Nanobody design against a DUF488 domain-containing protein

The target was a DUF488 domain-containing protein, possibly a single domain of it. The binding site was a mostly helical surface where hydrophobic side chains lay among charged ones.

Target sequence: MRIKRVYEDPAKADGHRILVDRIWPRGLTKADAAVDEWLKDVGPSTELRRWFGHDPARFGEFARRYRAELDGSDAFARLRAVRDEHRVVTLVYSARDTEHNQAVVLRDLLG

Starting nanobody sequence: QVQLQESGGGLVQAGGSLRLSCAASGNTSSTYLMGWYRQAPGKEREFVAAIFRYGTTSYADSVKGRFTISRDNAKNTVYLQMNSLKPEDTAVYYCASLLTDYWGQGTQVTVSS

Backbone model:
């Protein structure tokens, strides 16, 4: 499983492209984003995002709390099903910090 | 199941260094997100550092620049190098598998002034 900023150019090597942001990325049309599926409900809750505040110092604890939100969720079950249905999956995200975001956590969970 | 065993704690003078180890055994296939927490007497357990599957790290502000988390995948072991230790770093340090919520028993670190 791969992760990539949604603002980078799409490539055939990306395979099945899944957007994991809760809110649609600013400045992109649906055609330009070239996502195959938008799983907005897999994104972290509003409360957790506000607490995290994009603070790298909170990212470890963010990951622990985010995993707890995903446990038993229909959205995460859907994401697992999509991973199993495709040879290559790329999770796309809008965050500027390419190392401390929800897609990093999802990739670690899914392997 | 995973078992986590911390080692390397002890008594050290302020300004000194310690290296904590966390060895993982059992089913380690899901233990790639590893971290350290600490708890001082009368305080809540707090996050210290984490290391992610592909090398991303995260550090609490109170330890950034002084502590370094690292991993030896061949040994299934995560390390916390603690430099420039302060009395405020005195706590029981716990290793955790953050995505499976497994915890070690903890190792005591005491920093004397």

The site joined two stretches of the target, D55 to R67 and E99 to G111. Numbering runs sequentially along each chain and follows no antibody scheme. All structures and binding effects were computed, not measured, and reflect a prediction model's assessment of the interface. Each design was made from, and compared with, the best one so far, called the template.

1. Y to N at position 32 in CDR1 was paired with L to F at position 99 in CDR3. Y32 had no stable contact, while L99 packed against target R67, D108 and L109 and hydrogen-bonded to R67 through its backbone. The predicted verdict was a greatly impaired binder. The model could not place the variant reliably, so the cause remained open.

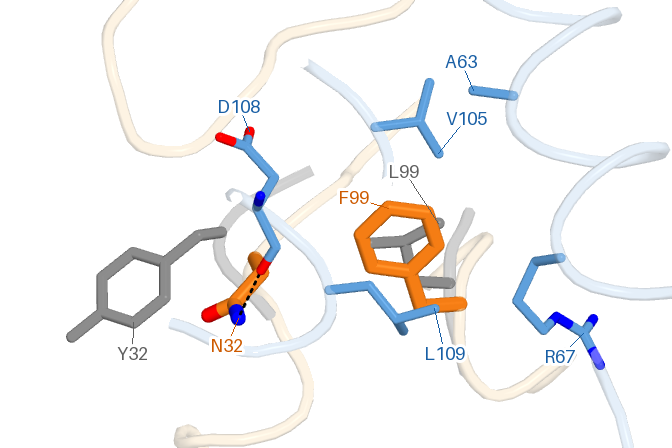
L to F at position 99 and Y to N at position 32, with target A63, R67, V105, D108 and L109 (old side chains gray, new ones orange, target residues blue). In every panel, a dashed line is a polar contact in that particular model; the text goes by what most predictions agree on, which may be fewer bonds.

2. Y to R at position 59 in CDR2 came with L to A at position 98 in CDR3. Y59 had grazed target P56 and A57, and L98 had rested on target G60 and R64. Per the model, binding moved sharply downward. No dependable pose emerged; lost leucine packing or the added charge could have been responsible.

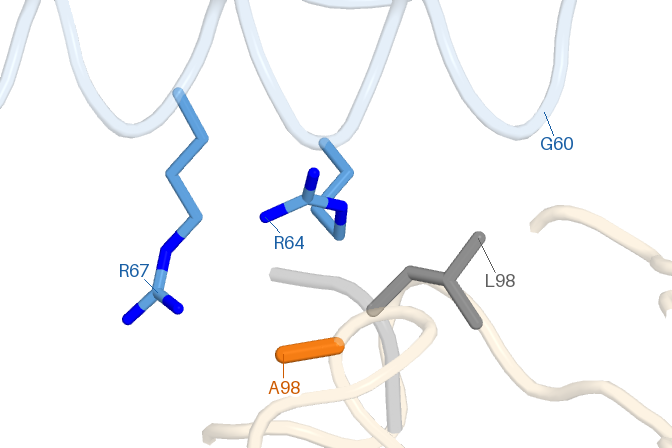
L to A at position 98, with target G60, R64 and R67.

3. S to A at position 58 in CDR2 accompanied L to Y at position 99. S58 had hydrogen-bonded to the backbone of target P56 and G60 and touched F59, while L99 lay against target R67, D108 and L109. With both installed, the binder was predicted to be superior, and it became the template. Y99 covered target A63, R64, R67 and L109 and kept the backbone bond, whereas A58 made only light contact. Binder Y54 gained packing with target D108 and G111, and binder T56 with target V104. The broader tyrosine may have outweighed the lost serine bonds, though neither mutation was tested alone.

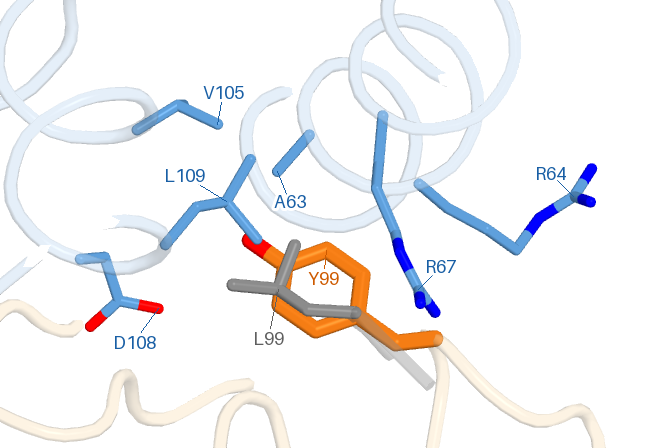
L to Y at position 99, with target A63, R64, R67, V105, D108 and L109.

4. T to L at position 31 changed a CDR1 residue with no persistent target contact. The variant showed much poorer predicted binding. L31 made no lasting contact either. Binder D61 came near the like-charged target D55, but the contacts did not explain so large a loss.

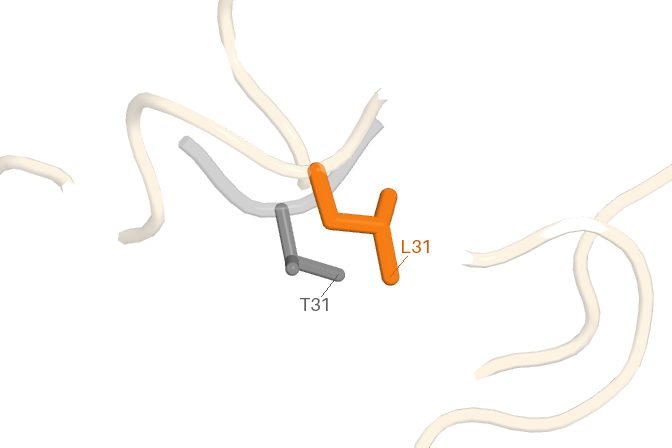
T to L at position 31, with no target residue close enough to draw.

5. Y to H at position 54 was examined next, replacing a CDR2 ring that lay against target D108 and G111. Modelled binding was greatly diminished. H54 only brushed target V104, R107 and D108. Binder R53 lost its backbone bond to target D108, and binder T56 its packing with target V104, suggesting that the larger ring had helped seat the loop.

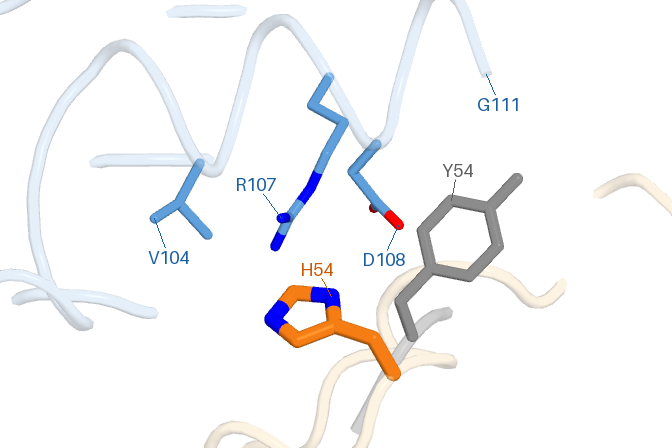
Y to H at position 54, with target V104, R107, D108 and G111.

6. F to R at position 52 in CDR2 was combined with Y to I at position 99. F52 had packed against target F59, A63 and D108, and Y99 against target A63, R64, R67 and L109. The computed verdict was a severely impaired binder, without a reliable pose. Removing both rings probably stripped away central packing, though their separate effects were unknown.

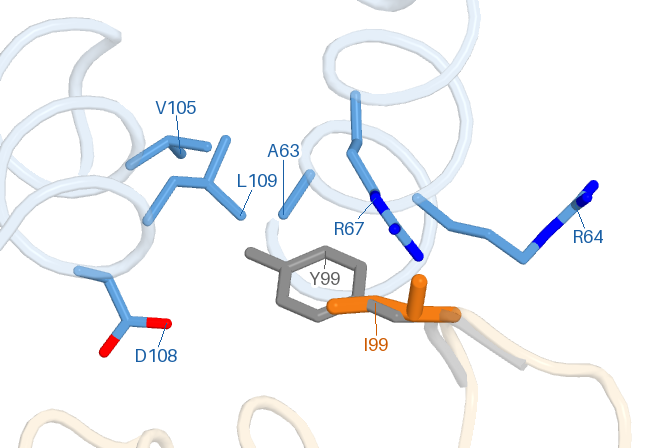
Y to I at position 99, laid onto the template's pose, with target A63, R64, R67, V105, D108 and L109.

7. L to E at position 33 replaced a CDR1 residue that lightly touched target G60, A63 and R64. Predicted binding moved upward, and E33 entered the template. It packed against target D108 despite their shared negative charge. Binder F47 and A58 gained packing with target G60 and F59, respectively, while binder F52 and Y54 lost theirs with D108. Binder Y99 now hydrogen-bonded to target D108. The gain may have come from this resettling, since the glutamate's own contact did not explain it.

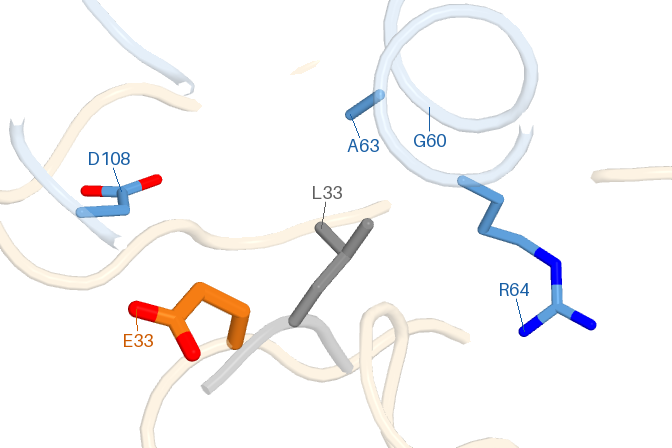
L to E at position 33, with target G60, A63, R64 and D108.

8. L to F at position 98 altered a residue that packed against target R64 and bonded to it through the backbone. With F98 installed, the binder was expected to be far inferior. The ring lay on target G60 instead, and the hydrogen bonds from binder S97 to target R64 and binder Y99 to target D108 disappeared. Its bulk probably displaced CDR3.

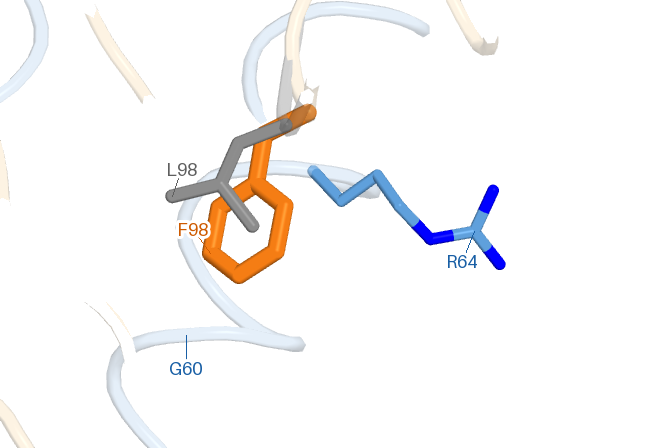
L to F at position 98, with target G60 and R64.

9. Y to T at position 54 was paired with Y to F at position 99. Y54 had leaned on target R107. Y99 had covered target A63, R67, V105, D108 and L109, with hydrogen bonds to R67 and D108. The variant showed far poorer computed binding and could not be placed with confidence. Losing the ring at 54, the hydroxyl at 99, or both may have mattered.

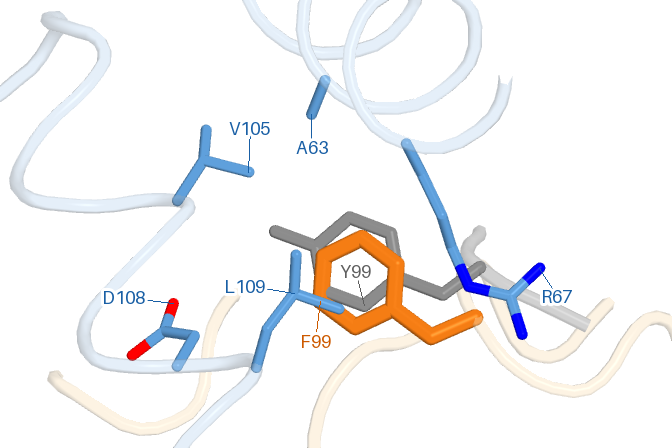
Y to F at position 99, with target A63, R67, V105, D108 and L109.

10. R to N at position 53 in CDR2 was examined with Y to F at position 99. R53 had packed against target D108 and bonded to its backbone, and Y99 had also bonded to that aspartate. Predicted binding was strongly diminished. F99 kept the tyrosine's packing and its backbone bond to target R67 but lacked the bond to D108, which N53 scarcely reached. Binder S97 and L98 lost their backbone bonds to target R64. A looser hold on D108, through either mutation, was a plausible cause.

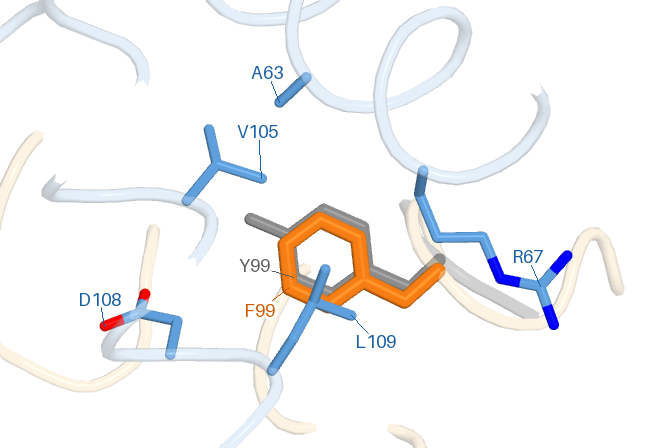
Y to F at position 99, with target A63, R67, V105, D108 and L109.

11. F to M at position 52 replaced the ring resting on target F59 and A63. The model's verdict was a heavily impaired binder. M52 kept only the contact with target F59. Despite a few new contacts elsewhere, binder R53 lost its bond to the target D108 backbone, and binder S97 and L98 lost theirs to target R64. A flexible hydrophobic chain apparently could not stand in for the flat ring.

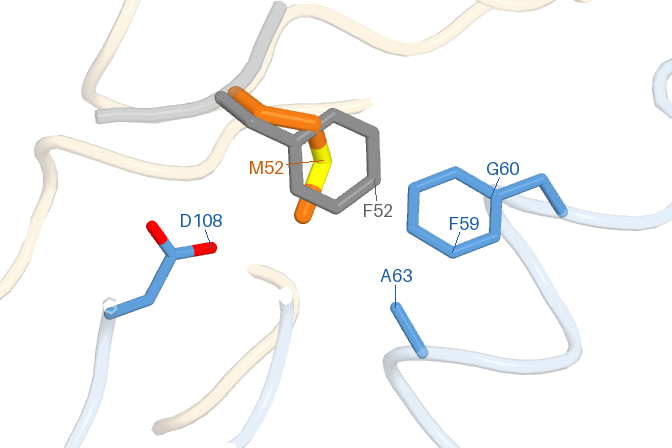
F to M at position 52, with target F59, G60, A63 and D108.

12. F to E at position 52 came with R to M at position 53. F52 had contacted target F59 and A63, and R53 had held target D108. Per the model, binding moved steeply downward, and no trustworthy pose remained. A carboxylate probably suited the hydrophobic patch poorly, and methionine lacked arginine's hydrogen-bond donors, but the effects could not be separated.

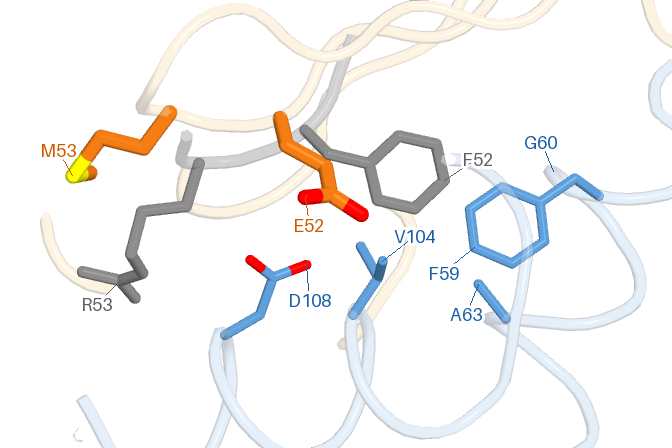
F to E at position 52 and R to M at position 53, laid onto the template's pose, with target F59, G60, A63, V104 and D108.

13. S to A at position 97 changed a CDR3 residue whose backbone bonded to target R64. With A97 installed, the binder was predicted to be inferior. The alanine had no consistent contact, and target R64 lost its salt bridge to binder D101 while gaining packing from binder W103. The serine hydroxyl may have supported the loop's shape.

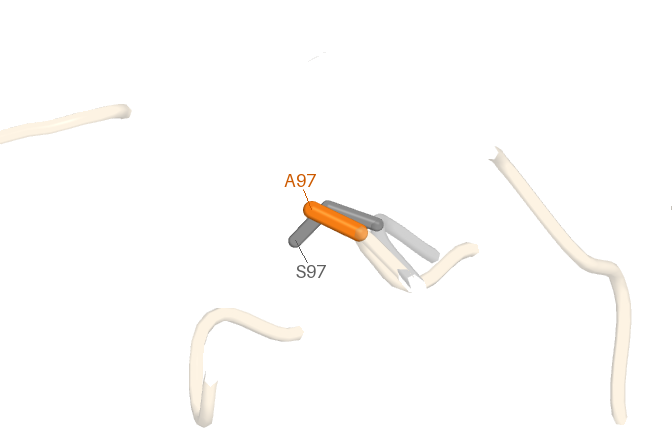
S to A at position 97, with no target residue close enough to draw.

14. H was substituted next, as F to H at position 52, where the phenyl ring had met target F59 and A63. The variant showed much poorer modelled binding, and its placement was uncertain. Histidine, although aromatic, was probably too small or too polar for this patch.

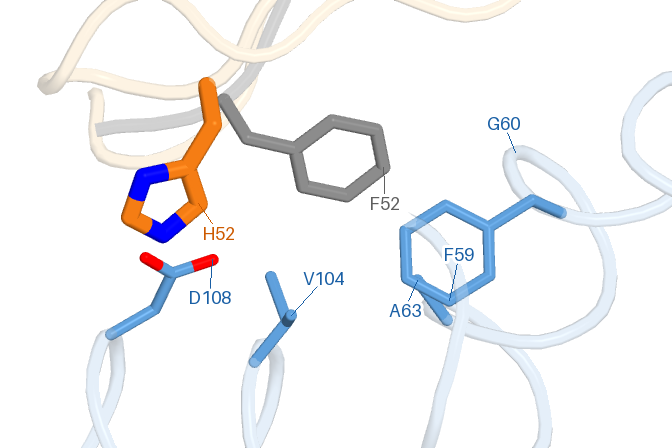
F to H at position 52, laid onto the template's pose, with target F59, G60, A63, V104 and D108.

15. Y to K at position 99 was examined, replacing the ring that spanned target A63, R67, V105, D108 and L109. Computed binding was greatly diminished, with no reliable pose. Lysine presumably could not reproduce that broad packing, and may have been repelled by target R67.

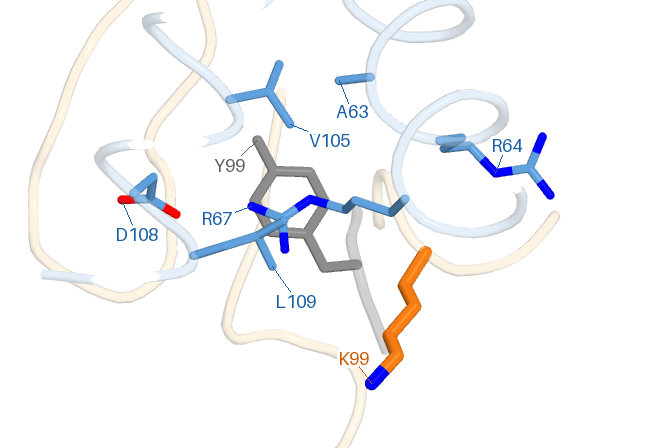
Y to K at position 99, with target A63, R64, R67, V105, D108 and L109.

16. E to A at position 33 was combined with D to N at position 101 in CDR3. E33 had pressed against target D108, and D101 had formed a salt bridge with target R64. The predicted verdict was an improved binder, and both mutations were kept. A33 and N101 only grazed those partners. Binder Y32 and F52 gained packing with target D108 and binder R53 regained its backbone bond to it, while binder Y99 lost its bond to target R67. Relief of charge repulsion may have let the loops close around D108, though neither mutation was isolated.

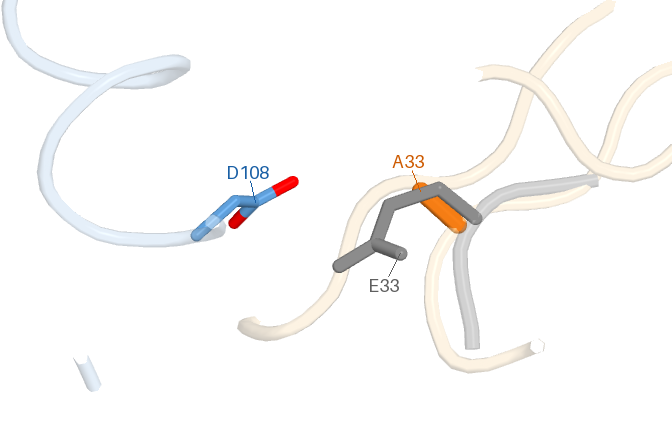
E to A at position 33, with target D108.

Design 16 was the best overall, with far better predicted binding than the start and a confidently modelled interface. It carried L to A at position 33, S to A at position 58, L to Y at position 99 and D to N at position 101.

Final sequence: QVQLQESGGGLVQAGGSLRLSCAASGNTSSTYAMGWYRQAPGKEREFVAAIFRYGTTAYADSVKGRFTISRDNAKNTVYLQMNSLKPEDTAVYYCASLYTNYWGQGTQVTVSS

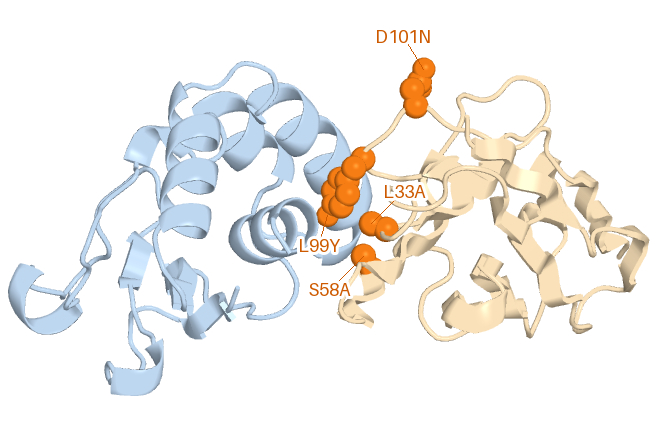
The final complex, with the target pale blue, the binder pale orange and side chains that differ from the start as orange spheres.

The predictions favored an interface carried by CDR2 and CDR3. In CDR2 they preferred phenylalanine at 52 against target F59 and A63, arginine at 53 holding target D108, and tyrosine at 54 beside target R107. In CDR3 they preferred leucine at 98 on target R64, and tyrosine at 99, covering target A63, R67, V105 and L109 while bonding to D108. Alanines at binder positions 33 and 58 and asparagine at 101 were favored within paired changes, so the salt bridge to target R64 appeared dispensable. The model disfavored flexible, polar or charged replacements at binder position 52, smaller residues at 54, a bulky ring at 98 and lysine at 99. It also preferred keeping binder T31 and S97, although neither was a steady contact in the final interface.